The binder covers a patch of a bacterial anti-sigma factor antagonist where the target's first β-strand runs beside a helix. The strand offers backbone hydrogen bonds, and a mix of hydrophobic and charged side chains lies alongside it.

The target sequence: MEATYKINKNELTIKFIGQITGTEGAHFTEECEKILGLHYSKIFLDMSYVPSMNSSAIGDLIRLHKSLISEQRSLVISGIHENLNQAFFSIHLDKILNIHKLA

The starting binder, a nanobody of 126 residues: EVQLVESGGGLVQPGGSLRLSCAASGRTFSLYAMAWFRQAPGQEREFVAGISRSGSTTLYADSVRGRFTNSRDNSKNTLYLQMNSLRAEDTAVYYCAAFKASASVTVASPELMEYWGQGTLVTVSS

The two are predicted to dock like this:
């Protein structure tokens, strides 16, 4: 799993590349904690190149979303890999998370 | 807690080469993603190159891709920028910067950087 952090007009964007399974799940936990601590009000995750996530990482993502909401901050998944989107839909994450699909 | 000192700047003709170094001291260098930024007079500081804490992932601005090589030696606590095929528009003060990160993270925005060097001047002029 690779990640790139970038700021555009006080909006934080993180682009993830690669699967988030095994040891990459522990790195994702660390990234979620870092994102929360950076205190930007609008967070965009580009997951267009993330084909899969394990259940622990999905849990971390949900916790990040809820923590941001509790601080009046927002999380948007600005891009999502088709395989990951299908997995999220099957467990109804599309009803919880703000997910934008690429056309 | 991390002190960064750039060196290797100077005057060079167009088409020439320079190698910049950034020596780190204090906290463990290997815990930091590193980046080079540059600032020309009257301009905002712009991203040049980024590198993950292990050196396995690199990112370059489009204006320098193929001409500049960012590298690091964690055993020497040193970050490098090899600059080839230099142009007049590369004239700037070059800064190294650090961001504490997990293994494969790069950072491309100066607002996120935690530590900065003082800069080294590169002048490309005939």
């Amino acid at each position: 799993m690779e990640a790139t952090y970038k700021i555009n007009k006080n909006e934080l964007t993180i682009k993830f590349i690669g699967q988030i399974t095994g040891t990459e799940g522990a790195h994702f936990t660390e990234e979620c904690e870092k994102i929360l601590g950076l205190h930007y009000s609008k967070i965009f995750l580009d997951m267009s190149y993330v084909p899969s996530m394990n259940s622990s990482a999905i849990g971390d993502l949900i916790r990040l979303h809820k923590s941001l909401i509790s601080e009046q901050r927002s999380l948007v998944i600005s891009g999502i890999h088709e395989n990951l989107n299908q997995a999220f839909f099957s467990i109804h994450l599309d009803k919880i998370l703000n997910i934008h699909k690429l056309a | 807690e991390v002190q960064l000192v750039e060196s290797g700047g100077g005057l060079v003709q167009p088409g020439g080469s320079l190698r910049l170094s950034c020596a780190a001291s204090g906290r463990t260098f290997s815990l930091y993603a590193m980046a080079w930024f540059r600032q020309a007079p009257g301009q905002e500081r712009e991203f040049v190159a980024g590198i993950s804490r292990s050196g396995s992932t690199t990112l370059y601005a489009d204006s320098v891709r193929g001409r500049f090589t960012n590298s690091r030696d964690n055993s020497k606590n040193t970050l490098y920028l090899q600059m080839n095929s230099l142009r007049a528009e590369d004239t700037a003060v070059y800064y190294c910067a650090a961001f504490k990160a997990s293994a494969s993270v790069t950072v491309a925005s100066p607002e996120l950087m935690e530590y900065w060097g003082q800069g080294t001047l590169v002048t490309v002029s005939s």

Numbering runs sequentially along each chain and follows no antibody scheme. Every structure and every verdict on binding here comes from computation, not measurement.

At the start, binder residues 104 to 109, in the CDR3 loop, lie along target Glu2 to Ile7, while other CDR3 residues reach the helix. Each step makes one or two swaps in the parent, the best design so far.

What does p.Ala103Lys do to predicted affinity? Nothing discernible, so the parent stays. Binder Ala103 only grazes target His27, and lysine finds no lasting partner. Little seems to be lost or gained.

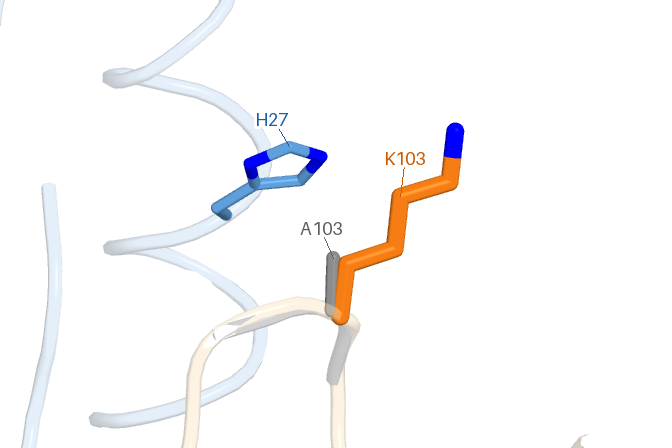
The p.Ala103Lys swap beside target His27, with the old side chain gray, the new one orange and the target blue. Only one of the repeated predictions is pictured each time, with dashes for its possible hydrogen bonds; the discussion ignores those that don't recur across predictions.

Would you expect p.Ala108Val to give a stronger or weaker binder? Stronger, by prediction, and it becomes the parent. Valine keeps the backbone hydrogen bond with target Tyr5 and adds contact with target Lys6. Its branched side chain suits a strand and probably covers some of lysine's hydrocarbon stem.

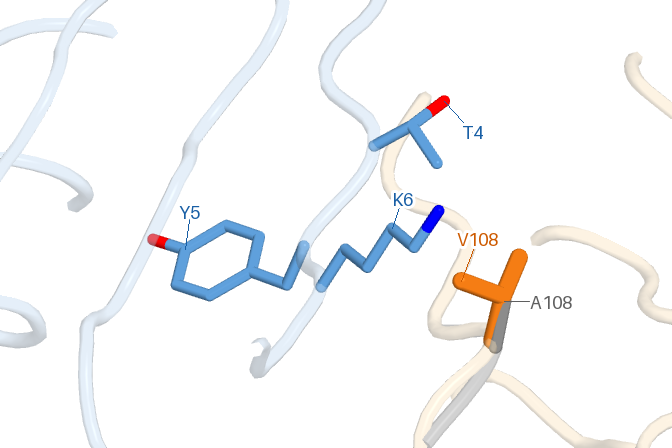
The p.Ala108Val swap with target Thr4, Tyr5 and Lys6.

Does p.Phe99Tyr make the binder bind better? No, predicted binding is far worse, and phenylalanine stays. It rests against target Tyr5 and Lys34, whereas tyrosine only skims these and Leu38. Binder Leu112 also loses target Leu12 and Tyr40, and binder Glu114 loses its salt bridge to Lys34. The added hydroxyl may fit poorly here and displace its neighbors.

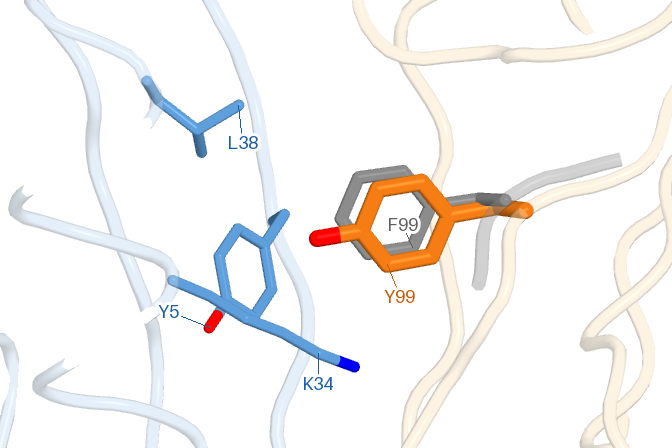
The p.Phe99Tyr swap with target Tyr5, Lys34 and Leu38.

Does the p.Ser109Ala/p.Glu111Lys variant bind less or more avidly than the parent? Far less avidly in the model, so it is dropped. Alanine still touches target Lys6 and Ile7 but lacks serine's hydrogen bond to the Ile7 backbone. Binder Lys111 keeps contact with Ile7 and bonds to target Asn10, and binder Ser102 gains a backbone hydrogen bond to target Glu31. The missing hydroxyl is a plausible cause, though the charge reversal could also matter.

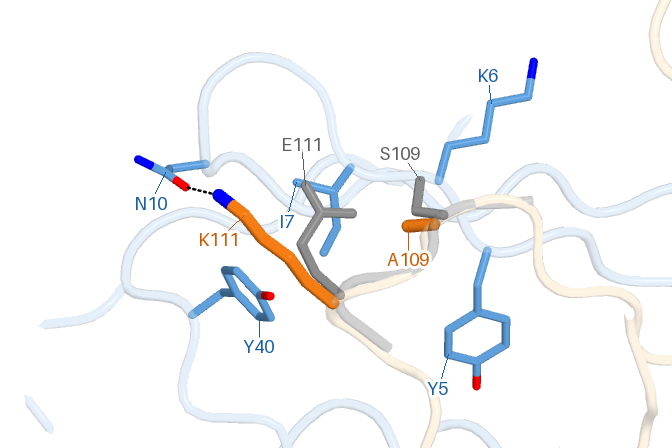
The p.Ser109Ala/p.Glu111Lys swaps with target Lys6, Ile7 and Asn10.

How does p.Ser109Met affect affinity? Predicted affinity falls sharply, and serine stays. The variant cannot be placed reliably on the target. Methionine is longer and has no hydroxyl to offer the backbone of target Ile7, so it may both crowd the site and forfeit a bond.

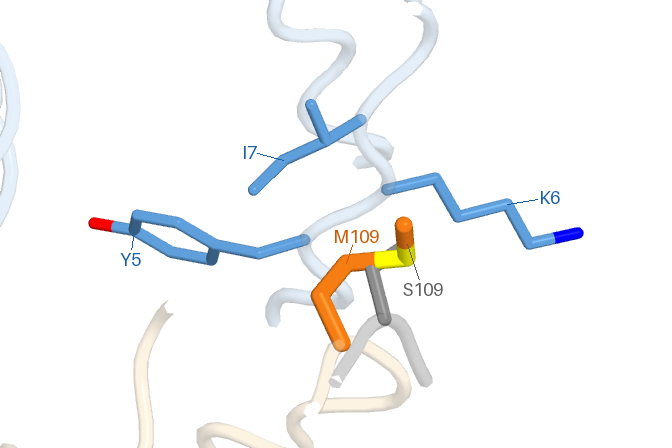
The p.Ser109Met swap with target Tyr5, Lys6 and Ile7.

If p.Thr106Asp is made, is the result stronger or weaker? Much weaker, as modelled, and it is discarded. Threonine pairs its backbone with target Ala3 and Tyr5 and hydrogen-bonds to Thr4, while the variant has no dependable binding arrangement. Aspartate generally favors strands less than threonine does, which could undo this pairing.

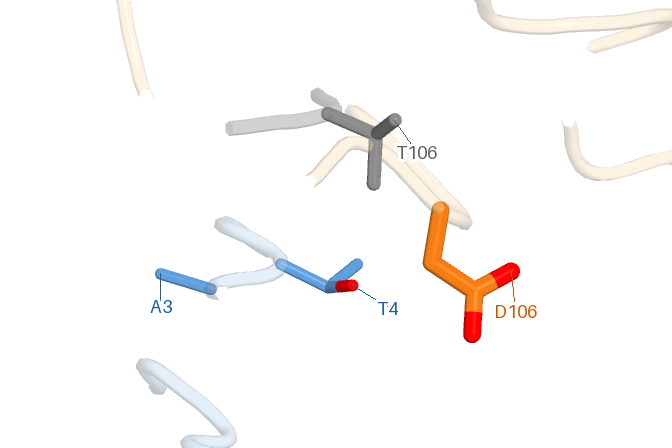
The p.Thr106Asp variant laid onto the parent's pose, with target Ala3 and Thr4.

Does p.Ala103Pro/p.Ser104Asn improve binding? Yes, predicted binding goes up, and both swaps carry forward. Proline settles against target His27, which alanine only brushes, and asparagine preserves serine's contact with target Glu2 and backbone pairing with Ala3. Binder Ser102 gains a backbone hydrogen bond to target Glu31, and binder Leu112 reaches target Lys6. Proline may stiffen the loop helpfully, but this step cannot divide the credit.

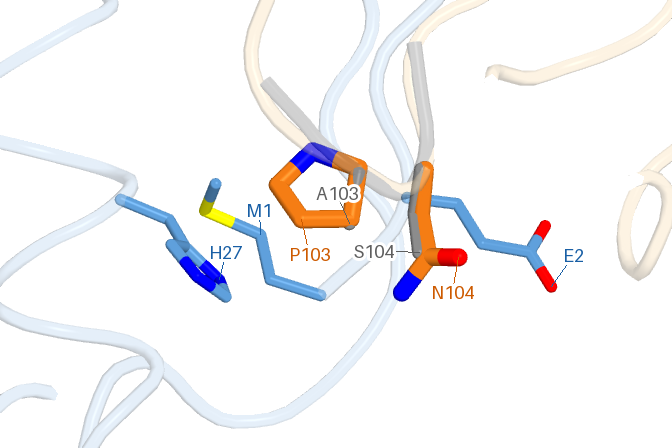
The p.Ala103Pro/p.Ser104Asn swaps with target Met1, Glu2 and His27.

Would p.Pro103Ser/p.Ser109Asn bind less or more avidly? Much less avidly, by prediction, and neither swap is kept. Ser103 still meets target His27 and adds a hydrogen bond to Glu31, while Asn109 retains serine's contacts. However, the parent's newly gained Ser102 and Leu112 contacts vanish, and binder Val107 leaves target Tyr5. Either swap might shift the wider loop.

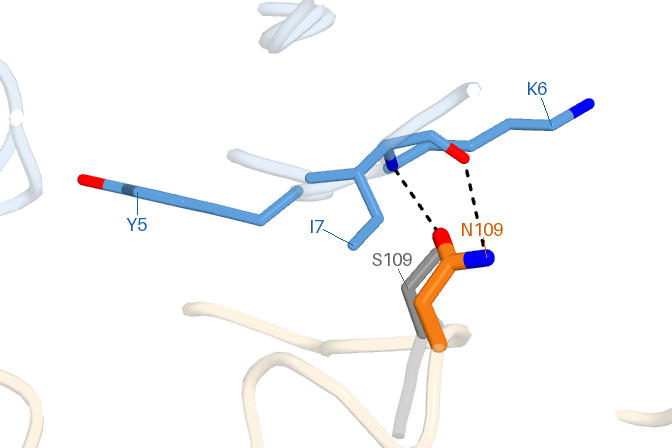
The p.Ser109Asn swap with target Tyr5, Lys6 and Ile7.

What is the effect of p.Lys100Arg? Computed affinity is about the same, so lysine stays. Both residues make a backbone hydrogen bond to target Lys34, an interaction that probably cares little which long, positive side chain is attached.

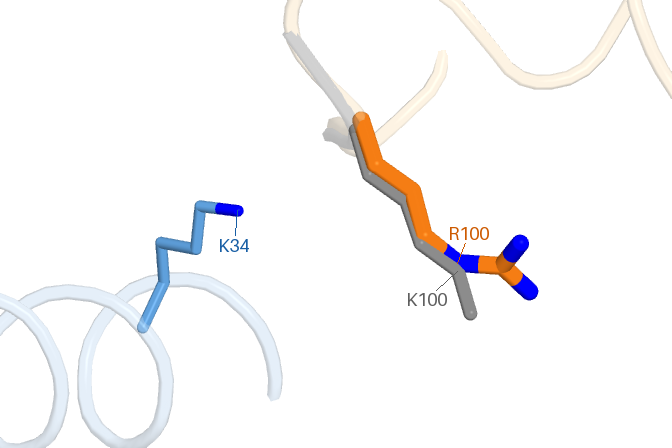
The p.Lys100Arg swap with target Lys34.

Would you call p.Leu59Phe a stronger or weaker binder? Weaker, as predicted here, so leucine remains. This CDR2 residue lightly brushes target Thr4, and phenylalanine holds no consistent contact. So small a difference does not explain the decline.

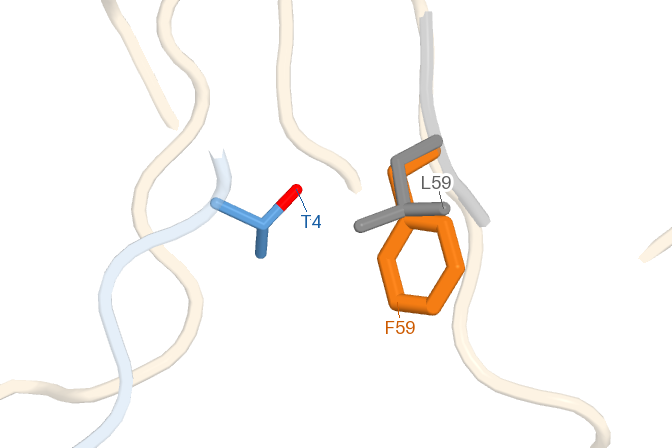
The p.Leu59Phe swap with target Thr4.

Does p.Arg53Gly help the binder bind? Yes, modelled binding improves, and this variant becomes the parent. Neither residue at this CDR2 position stays in touch with the target, so contacts offer no explanation. Removing a charge or freeing the backbone might act indirectly.

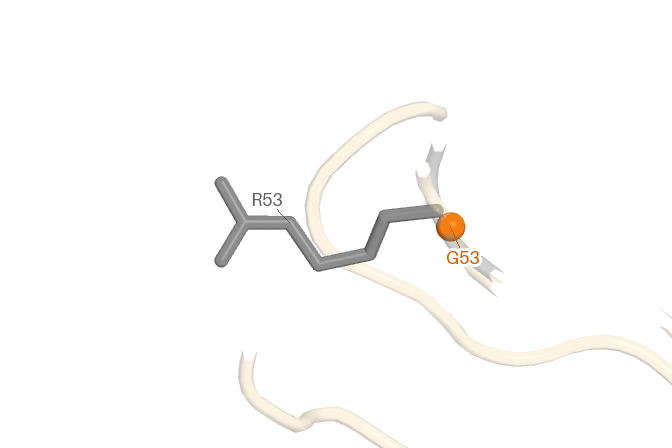
The p.Arg53Gly swap, with no target residue near enough to draw.

Does p.Pro103Asn hold the target less or more avidly than the parent? Far less avidly in the prediction, and proline stays. Asparagine gives up the contact with target His27, and binder Val105 loses target Glu31. Because this swap comes alone, it shows that proline matters in this parent, perhaps through both packing and rigidity.

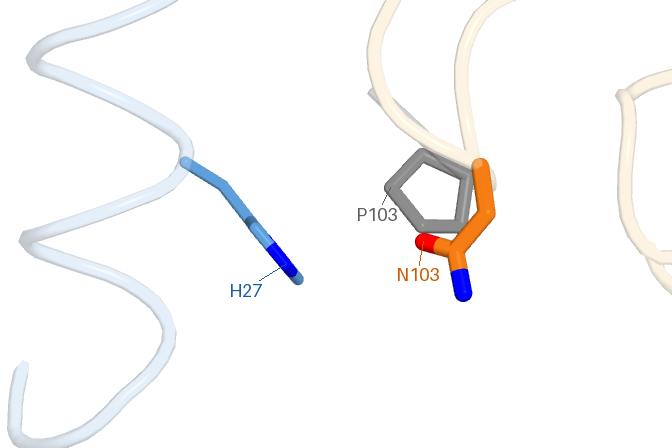
The p.Pro103Asn swap with target His27.

What happens to affinity with p.Leu59Ile/p.Val105Trp? It is predicted to drop steeply, and the parent stands. No trustworthy placement emerges for the variant. Binder Val105 sits against target Tyr5 and Glu31, where tryptophan may be too bulky, although the swap at 59, near target Thr4, could contribute.

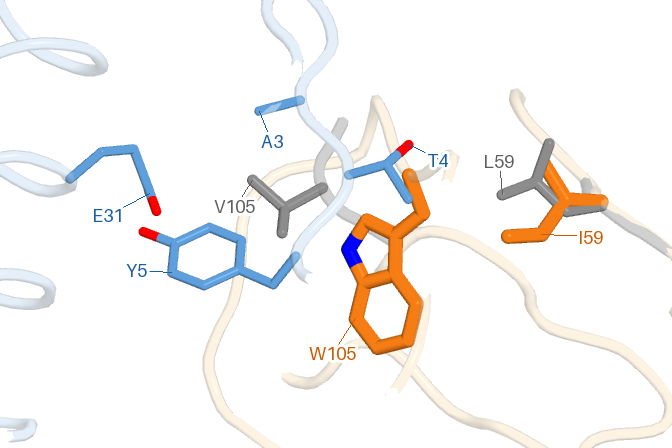
The p.Leu59Ile/p.Val105Trp variant laid onto the parent's pose, with target Thr4, Tyr5 and Glu31.

Is the binder stronger or weaker after p.Pro103Ala/p.Asn104Thr? Far weaker, by computation, so both swaps are dropped. Binder positions 102 and 103 lose target His27. Threonine bonds to the backbone of target Met1 but lacks asparagine's contact with Glu2 and pairing with Ala3. The loop appears to loosen from helix and strand together, and either swap could be responsible.

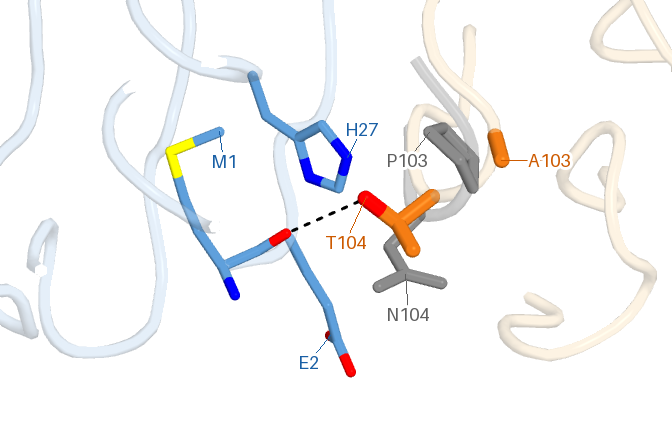
The p.Pro103Ala/p.Asn104Thr swaps with target Met1, Glu2 and His27.

Does p.Phe99Tyr/p.Leu112Phe bind the target better? No, it is predicted to bind far worse, with no reliable placement, and is set aside. In the parent, Phe99 and Leu112 both lean on target Tyr5 and Leu38, so enlarging them may overfill that space. Tyrosine alone is very costly in an earlier step, which leaves the effect of Phe112 unknown.

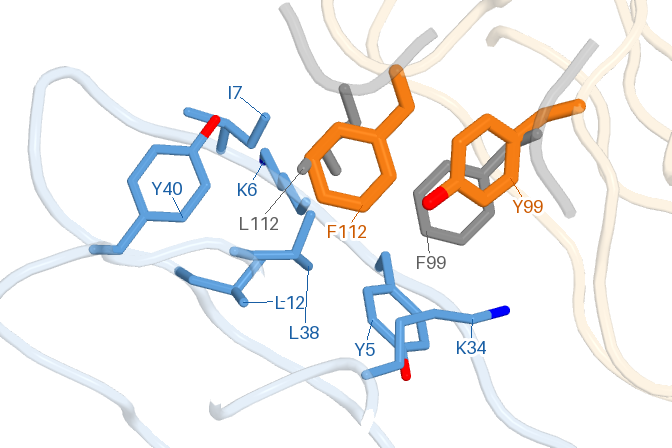
The p.Phe99Tyr/p.Leu112Phe swaps with target Tyr5, Ile7, Lys34, Leu38 and Tyr40.

Can you tell whether p.Leu112Arg binds less or more avidly? Far less avidly, the model suggests, and leucine stays. Leucine nestles among target Tyr5, Lys6, Ile7, Leu12, Leu38 and Tyr40, whereas the variant finds no convincing fit. Burying a charge in this largely hydrophobic pocket is probably expensive.

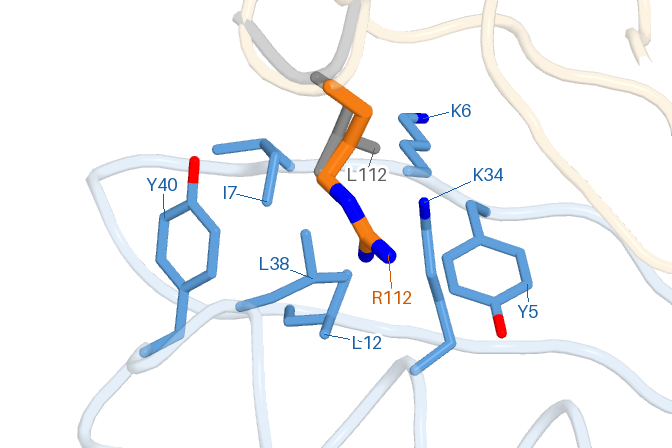
The p.Leu112Arg variant laid onto the parent's pose, with target Tyr5, Ile7, Leu12, Leu38 and Tyr40.

How does affinity respond to p.Leu112Thr? Predicted affinity decreases greatly, and the parent is unchanged. Again the binder's position is uncertain. Threonine is uncharged but smaller and more polar than leucine, which suggests the pocket needs filling with hydrocarbon.

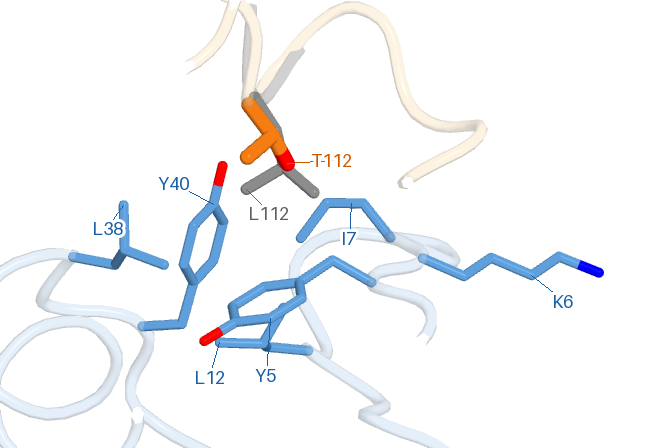
The p.Leu112Thr variant laid onto the parent's pose, with target Tyr5, Ile7, Leu12, Leu38 and Tyr40.

Would p.Val108Lys/p.Leu112Ile make a stronger or weaker binder? Weaker in the model, so it is not kept. Lysine preserves backbone pairing with target Tyr5 but lies against Thr4 instead of Lys6. Isoleucine retains target Tyr5, Ile7, Leu38 and Tyr40 but misses Lys6 and Leu12. Leucine's shape may reach deeper, though the two swaps cannot be separated.

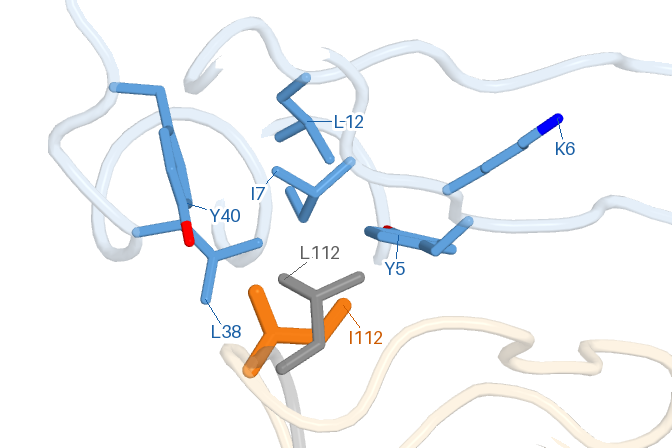
The p.Leu112Ile swap with target Tyr5, Lys6, Ile7, Leu12, Leu38 and Tyr40.

Does p.Asn104Gln/p.Glu114Asp bind less or more avidly than the parent? Less avidly, by prediction, and the parent remains. Glutamine keeps asparagine's contacts and adds packing and a hydrogen bond with target Met1, while binder Ser102 gains a hydrogen bond to target Glu30. The shorter aspartate, however, scarcely reaches target Lys34. Losing that salt bridge may outweigh the gains, but neither swap is tested alone.

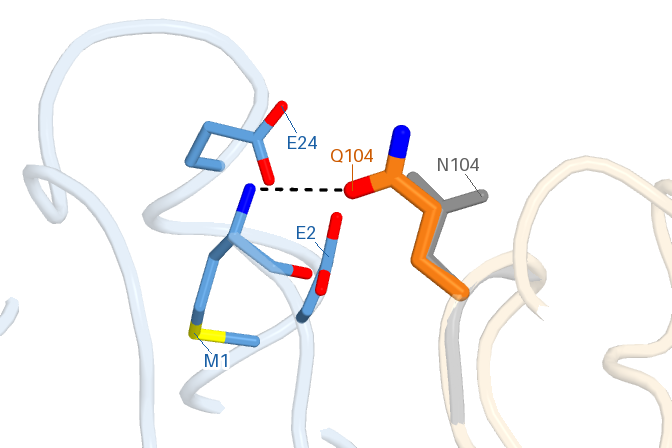
The p.Asn104Gln swap with target Met1, Glu2 and Glu24.

The best design overall carries p.Arg53Gly/p.Ala103Pro/p.Ser104Asn/p.Ala108Val. It is predicted to bind far better than the starting nanobody, and its interface is modelled with confidence.

Its sequence: EVQLVESGGGLVQPGGSLRLSCAASGRTFSLYAMAWFRQAPGQEREFVAGISGSGSTTLYADSVRGRFTNSRDNSKNTLYLQMNSLRAEDTAVYYCAAFKASPNVTVVSPELMEYWGQGTLVTVSS

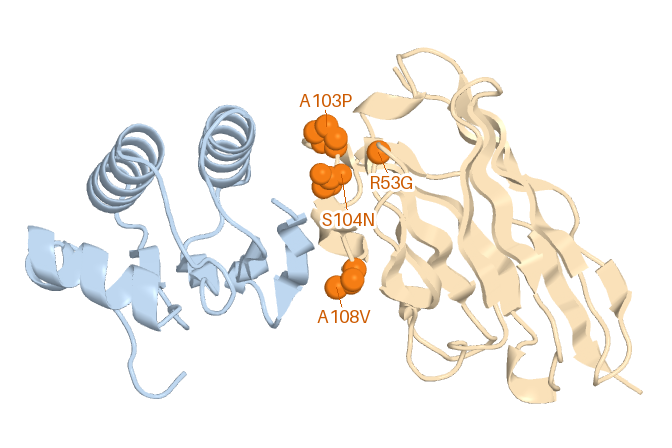
The final complex, with the target pale blue, the binder pale orange and the side chains that differ from the start as orange spheres.

For this target, the predictions favor a CDR3 that pairs its backbone with target Ala3 and Tyr5 through binder positions 104, 106 and 108. Strand-friendly threonine at 106 and valine at 108 suit this stretch, followed by a small serine at 109 that bonds to the backbone of target Ile7. At the other end, they favor proline at 103 against target His27, accompanied by Asn104, whose own contribution is unresolved.

Beside the strand, the favored binder places Phe99 against target Tyr5, Lys34 and Leu38, and Leu112 in the hydrophobic pocket. It keeps a compact valine at 105, Ser102 bonded to target Glu31, and a glutamate at 114 long enough to reach target Lys34. Glycine at binder position 53 helps for reasons the contacts do not reveal.

The predictions argue against tyrosine at 99, asparagine at 103, aspartate at 106, methionine at 109, charged or small polar residues at 112, and phenylalanine at 59. Paired swaps also cast doubt on bulk at 105 and a shorter acid at 114. Extra hydrogen bonds are a poor guide on their own, since several variants gain them while losing existing contacts and are predicted to bind worse.